# Side-chain recognition between a nanobody and a Corynebacterium transposase

This site on a Corynebacterium transposase presents a helix on which exposed nonpolar side chains lie among arginines and lysines, followed by a tail containing cysteines. The chemical problem for a nanobody (VHH) is to cover hydrophobic surface while accommodating the charges beside it. All structures and effects described here came from computation, and none was tested by experiment.

Target sequence: MSQQRQKYTPEYRREAANLVIESQRPIAHVAKELGVAPSLLGRWVKNERQRLRILRWAKRGGSSCGECSSAS

Starting nanobody: DVQLVESGGGLVNPGGSLRLSCAASGRTISDDIMGWFRQAPGKEREFVVAITGAGTTYDAVSLEGRFTISRDNAKNTVYLQINSLRPEDTAVYYCASAVPTGDDDDDPENDITYWGQGTLVTVSS

Backbone model:
């Protein structure tokens, strides 16, 4: 069975990642508190850092809609 | 010396499609954040789309997915595909590169942004 198939909302993933980013706390500690796998939370943090970098860059280069959609 | 040169702009009919190109020189862009911005007459420049070195793309939600960025690393070029063109899409389109300084991944104020000269897209009304 794969934890990758468990459904987490985009909002939950973002909130969990931001707990790590804003607090500077170790991923393992926050993952334990939330009851999620550390590798899964680590992936959410990586994705959120990249999203935030793009959003800030977009605002520096011009006006923004406040959010970007990801697609690959 | 980094240069970004846009091309492919022109006059198009509403509902049409257009592909813009941005050829980069002086730097290999395969690992850079690349993006497109646009500025309509009398308006602030606005974000359109970006692509990361890993190939993940981000677009402005207000543009409803009509704008797609892609990268051809062999040609050191990024593209902007614009579909279902509307008169409000009339703007100068700018290619941009975000090159991190390496100090802080979380703070884009450390990034250097290189801009192209722009290419004009006019959608007839």
């Amino acid at each position: 069975m794969s934890q990758q198939r468990q459904k987490y909302t985009p909002e939950y993933r973002r909130e969990a990642a931001n707990l790590v980013i804003e607090s500077q706390r170790p991923i393992a500690h926050v993952a334990k508190e939330l009851g999620v796998a550390p590798s899964l939370l680590g992936r959410w943090v990586k994705n959120e850092r990249q999203r935030l970098r793009i959003l800030r860059w977009a605002k520096r280069g011009g006006s923004s809609c406040g959010e970007c959609s990801s697609a690959s | 010396d980094v240069q970004l040169v846009e091309s492919g702009g022109g006059l198009v009919n509403p509902g049409g499609s257009l592909r813009l190109s941005c050829a980069a020189s002086g730097r290999t862009i395969s690992d850079d954040i690349m993006g497109w911005f646009r500025q309509a007459p009398g308006k602030e420049r606005e974000f359109v789309v970006a692509i990361t070195g890993a190939g993940t793309t981000y677009d402005a939600v207000s543009l409803e997915g009509r704008f797609t960025i892609s990268r051809d690393n062999a040609k050191n070029t990024v593209y902007l595909q614009i579909n279902s063109l509307r008169p409000e899409d009339t703007a100068v389109y700018y290619c941009a590169s975000a090159v991190p300084t390496g100090d802080d991944d979380d703070d884009p104020e450390n990034d250097i942004t290189y801009w192209g000269q722009g290419t004009l897209v006019t959608v007839s009304s």

Residues are numbered sequentially along each chain, not by an antibody scheme. Each nanobody variant was made from, and compared with, the parent sequence, meaning the best design up to that point.

1. A96L enlarged a CDR3 alanine that lay against the target's Trp57. The mutation was predicted to be neutral. Leucine kept that contact, while the nanobody shifted, gaining some packing and losing some, so the extra bulk apparently brought no net advantage.

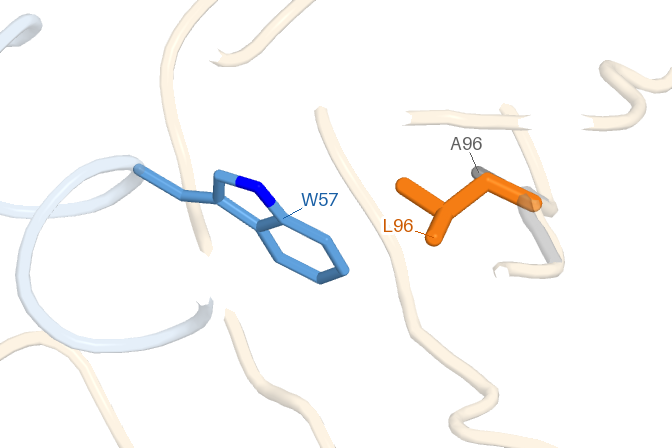
A96L beside target Trp57, with the old binder laid onto the new pose; the old side chain is gray, the new one orange and target residues blue. Here and below, any dashes link polar atoms that lie close in one sampled model; the text counts only contacts that most of the models share.

2. D105T removed a charge from a CDR3 residue whose backbone hydrogen-bonded to target Arg53. Predicted affinity stayed about the same. Threonine preserved the bond, as expected of an interaction made by the main chain.

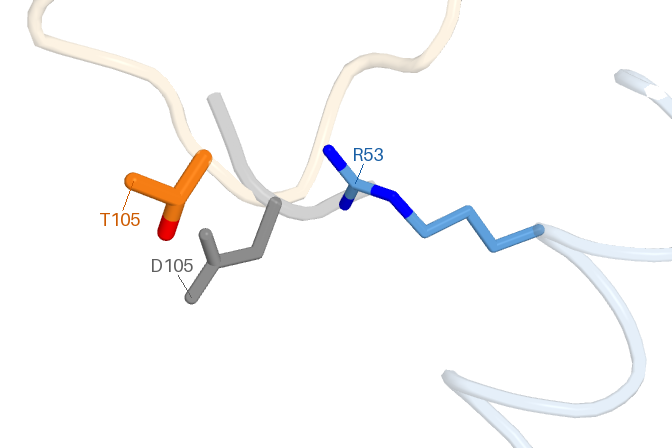
D105T with target Arg53.

3. A98V added two methyl groups to another CDR3 alanine touching target Trp57. The variant was a comparable predicted binder. Valine also reached target Arg53, but the pose shifted as in variant 1, and gains and losses may have cancelled.

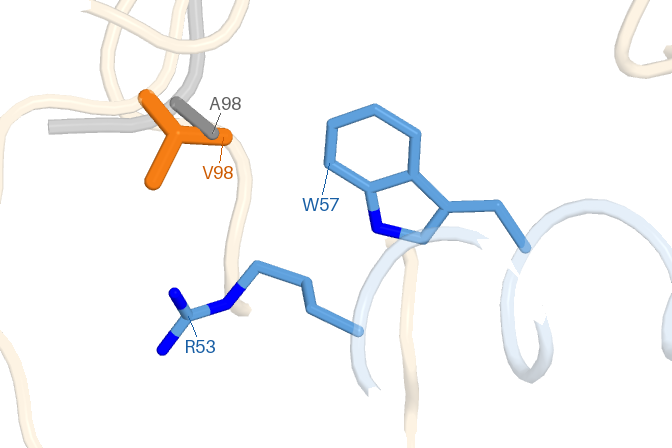
A98V with target Arg53 and Trp57, the old binder laid onto the new pose.

4. A98T+D105T placed threonine at both positions, which had contacted target Trp57 and Arg53, respectively. The pair was predicted to be neutral. Both contacts survived, suggesting some tolerance at each position, and the starting sequence remained the parent.

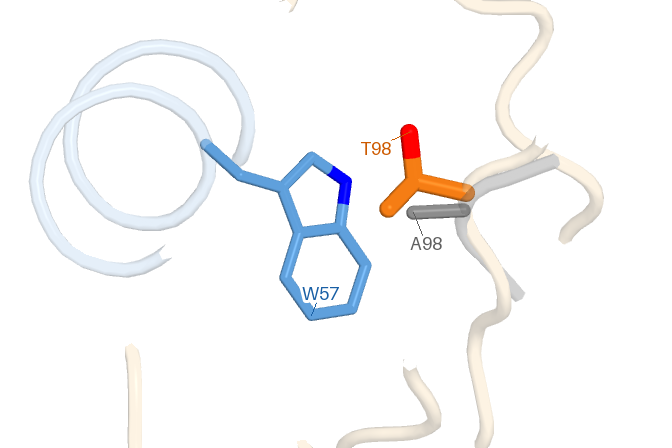
A98T with target Trp57.

5. T113M replaced a CDR3 threonine that both hydrogen-bonded to and rested against target Trp57. This was predicted to weaken binding. No reliable pose emerged, so the cause was uncertain, although the long methionine may have been hard to accommodate.

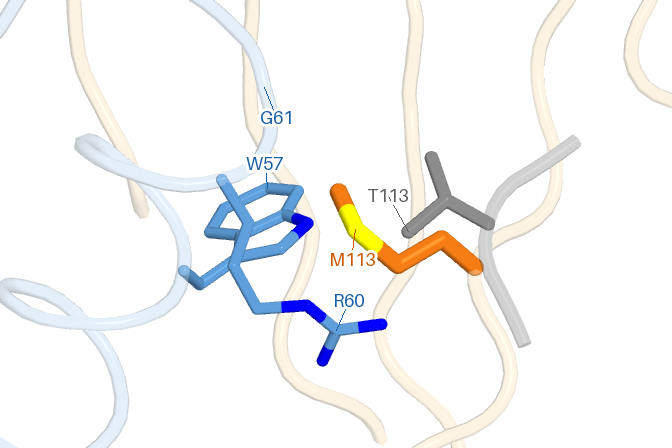
T113M with target Trp57, Arg60 and Gly61.

6. T113D put a carboxylate in place of the same Trp57-binding threonine. Predicted affinity increased, and the variant became the parent sequence. Asp113 made no persistent contact with the target. The pose shifted, bringing nanobody Ile33 against target Gln50 and framework Phe47 against target Ile54 and Trp57. Those changes had also appeared in variants 1 and 3, so they did not explain the gain; longer-range attraction to the basic helix was one possibility.

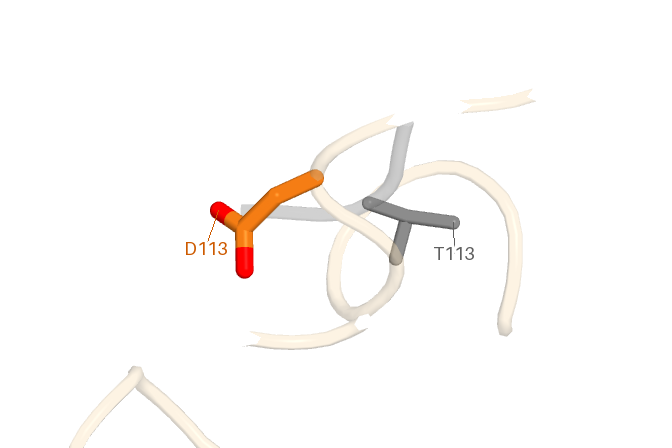
T113D, with the old binder laid onto the new pose and no target residue close enough to draw.

7. P100N altered a CDR3 proline whose backbone hydrogen-bonded to target Arg53. The result was a poorer predicted binder. Asparagine touched and hydrogen-bonded to target Gln50, but salt bridges from nanobody Asp104 and Asp107 gave way to others. The new polar contacts may not have repaid the cost of taking an amide out of water.

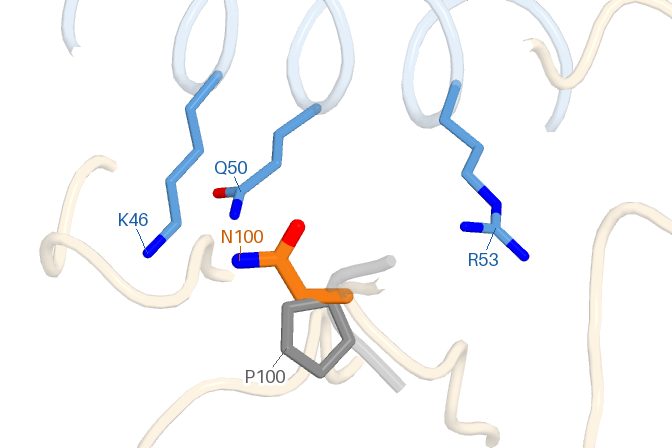
P100N with target Lys46, Gln50 and Arg53.

8. P100V exchanged that proline, with its backbone bond to target Arg53, for a branched hydrocarbon. It was predicted to strengthen binding and was carried forward. In a shifted pose, valine nestled against target Arg49, Gln50 and Arg53, and its backbone bonded to Gln50. Nanobody Asp31 gained a salt bridge to target Lys46, but it had also done so with asparagine. The likelier distinction was valine's nonpolar fit against the carbon portions of these long side chains.

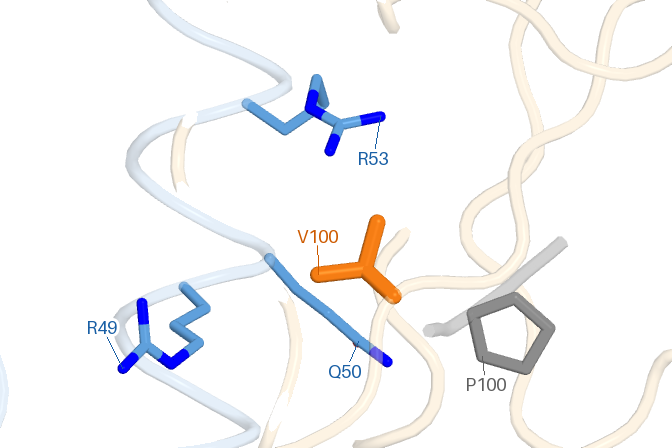
P100V with target Arg49, Gln50 and Arg53.

9. T52N changed a CDR2 threonine that leaned on target Gln50. Predicted affinity decreased. Asparagine formed a hydrogen bond to Gln50, but the backbone bonds from nanobody Asp31 and Gly53 to that residue disappeared, as did the Lys46 salt bridge. The new bond apparently disturbed a more valuable network.

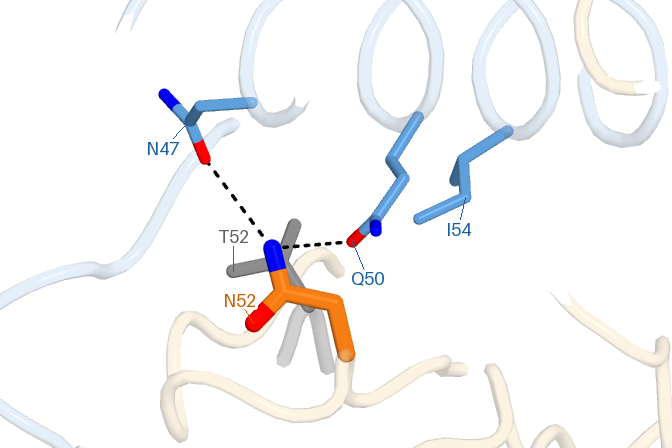
T52N with target Asn47, Gln50 and Ile54.

10. Y58K removed a CDR2 aromatic ring that contacted target Arg51, Ile54, Cys65 and Glu67. The mutation was predicted to be strongly deleterious. Lysine lay against target Ile54, Leu55 and Ala58 in an altered pose, and nanobody Ile33 and Phe47 lost contact with Ile54. In this parent, the ring probably helped hold helix and tail against the nanobody.

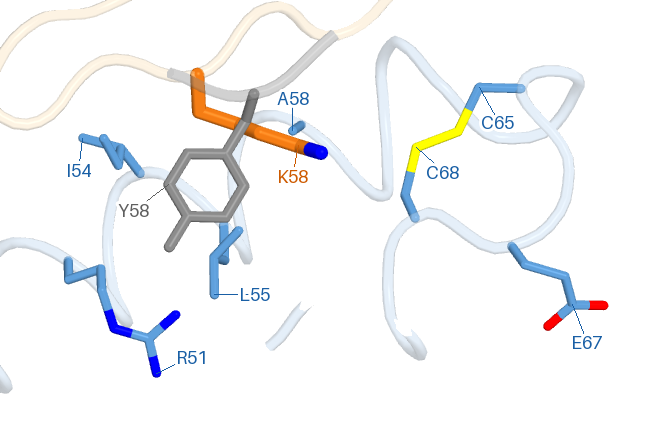
Y58K with target Arg51, Ile54, Leu55, Ala58, Cys65, Glu67 and Cys68.

11. I33M+I51L changed a CDR1 isoleucine touching target Gln50, Arg53, Ile54 and Trp57, and a CDR2 isoleucine that only grazed Ile54. Together they were predicted to weaken binding. Methionine kept all these partners, leucine had no stable contact, and nanobody Asp31 lost its bonds to target Lys46 and Gln50. Neither mutation could be blamed individually.

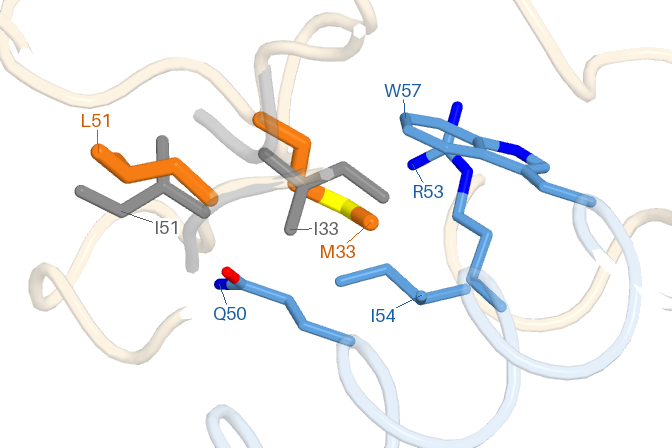
I33M+I51L with target Gln50, Arg53, Ile54 and Trp57.

12. T101D introduced an acid at a CDR3 position that lightly brushed target Lys46 and Arg49. The variant was a poorer predicted binder. Aspartate engaged neither steadily, and the Asp31 salt bridge to target Lys46 and two CDR3 backbone bonds were lost. Nearby positive charges were evidently not enough to reward a carboxylate.

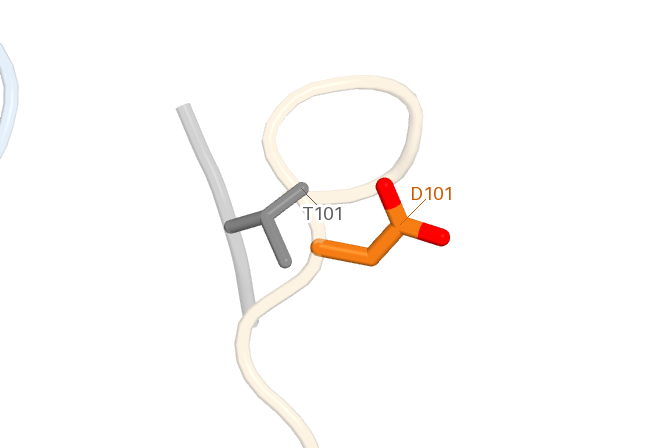
T101D, with the old binder laid onto the new pose and no target residue close enough to draw.

13. I33T made the CDR1 residue facing target Gln50, Arg53, Ile54 and Trp57 smaller and more polar. Predicted affinity decreased sharply. Threonine no longer reached Gln50, and nanobody Val100 lost its hold on target Arg49 and Gln50. A hydroxyl was probably ill suited to the hydrophobic surface of Ile54 and Trp57.

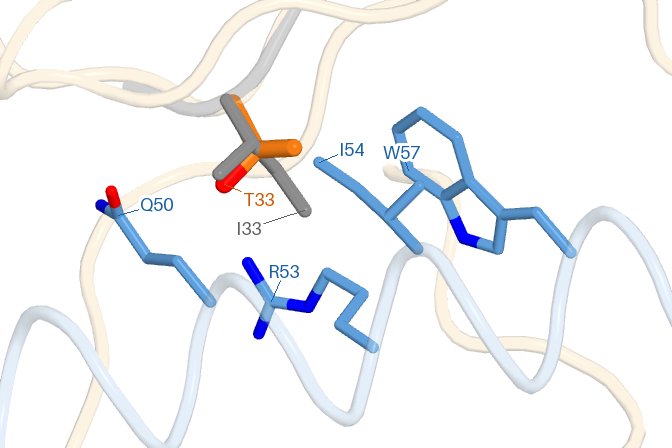
I33T with target Gln50, Arg53, Ile54 and Trp57.

14. T57L replaced a CDR2 threonine that touched target Cys68 and paired with it backbone to backbone. Predicted binding changed little, and the parent sequence was retained. Leucine kept both interactions and also reached target Ser70, suggesting that main-chain pairing mattered more than side-chain identity.

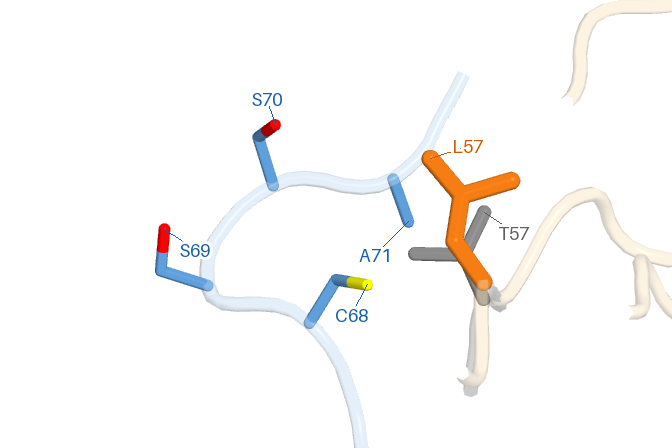
T57L with target Cys68, Ser69, Ser70 and Ala71.

15. I33V+G102E trimmed the isoleucine facing target Gln50, Arg53, Ile54 and Trp57, and added a side chain to a CDR3 glycine whose backbone bonded to target Arg49. The pair was predicted to be beneficial and became the parent sequence. Valine lost Arg53 but kept the other partners with a wholly nonpolar side chain. Glutamate retained the backbone bond and spread across target Ile27, Gly42, Val45 and Lys46, without a salt bridge. This added surface was a plausible source of the gain, but neither mutation was examined alone.

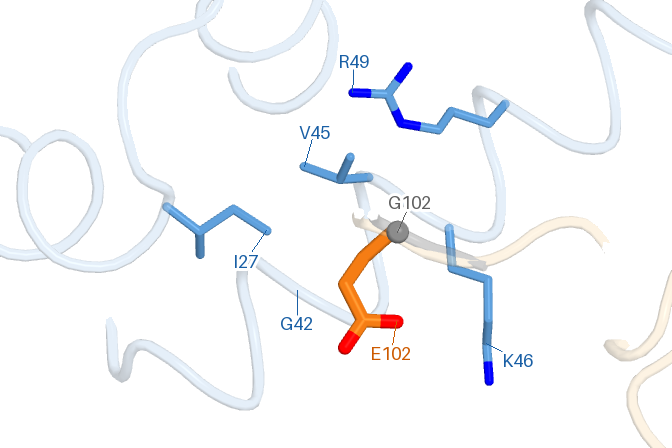
G102E with target Ile27, Gly42, Val45, Lys46 and Arg49.

16. G35N+E102L enlarged a CDR1 glycine at the edge of target Trp57 and replaced the glutamate covering target Ile27, Gly42, Val45 and Lys46. The combination was predicted to weaken binding greatly. It yielded no dependable pose, so crowding near Trp57 and loss of the acid remained possible causes that could not be separated.

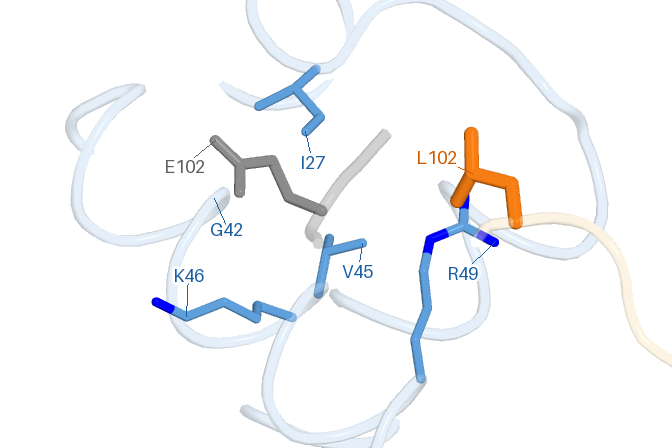
E102L with target Ile27, Gly42, Val45, Lys46 and Arg49, the variant laid onto the earlier design's pose.

17. G53Q+Y58K changed two CDR2 residues: a glycine whose backbone bonded to target Gln50, and the tyrosine spanning target Arg51, Ile54 and Cys65 to Glu67. The pair was predicted to be neutral and was not carried forward. Glutamine kept the backbone bond, while lysine again moved onto target Ile54, Leu55 and Ala58 as the pose shifted. The contacts did not explain the contrast with variant 10; either Gln53 or the different parent might have compensated.

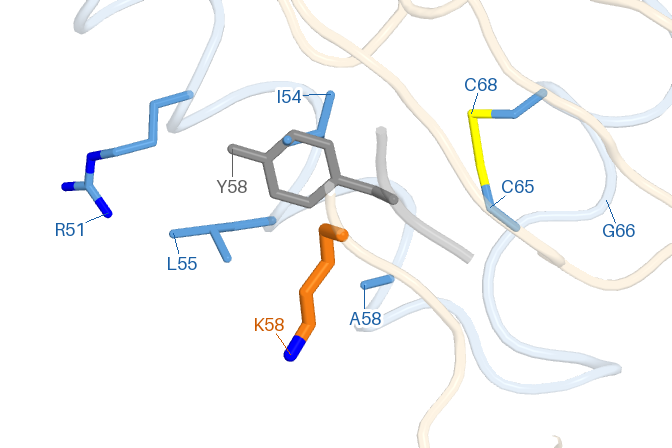
Y58K with target Arg51, Ile54, Leu55, Ala58, Cys65, Gly66 and Cys68.

The best design was variant 15, carrying I33V+P100V+G102E+T113D. It was a far better predicted binder than the starting nanobody, with a confidently modelled interface.

Final nanobody: DVQLVESGGGLVNPGGSLRLSCAASGRTISDDVMGWFRQAPGKEREFVVAITGAGTTYDAVSLEGRFTISRDNAKNTVYLQINSLRPEDTAVYYCASAVVTEDDDDDPENDIDYWGQGTLVTVSS

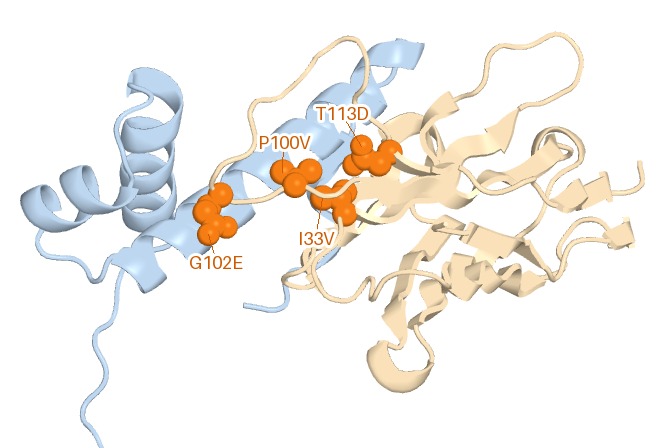
The final complex, with the target pale blue, the nanobody pale orange and side chains that differ from the start as orange spheres.

The predictions favored a nonpolar cover over target Ile54 and Trp57, supplied mainly by nanobody Val33, Phe37, Phe47, Ala50, Ala98 and Ile112. Position 100 was best served by valine against target Arg49, Gln50 and Arg53. Tyrosine was the safer choice at 58, linking the helix to the tail, which nanobody residues 57, 59 and 61 held through backbone pairing.

Around this core, the models favored well-placed acids, pairing nanobody Asp31 with target Lys46, Asp104 with Arg53, Asp106 with Arg56, and Asp111 with Arg56 and Arg60. Aspartate was preferred at 113 despite lacking a steady partner, and Glu102 was favored in combination with Val33. Extra bulk at 96 or 98 offered no predicted gain. The predictions argued against threonine at 33, asparagine at 52 or 100, aspartate at 101, methionine at 113 and lysine alone at 58, as well as the pairs I33M+I51L and G35N+E102L.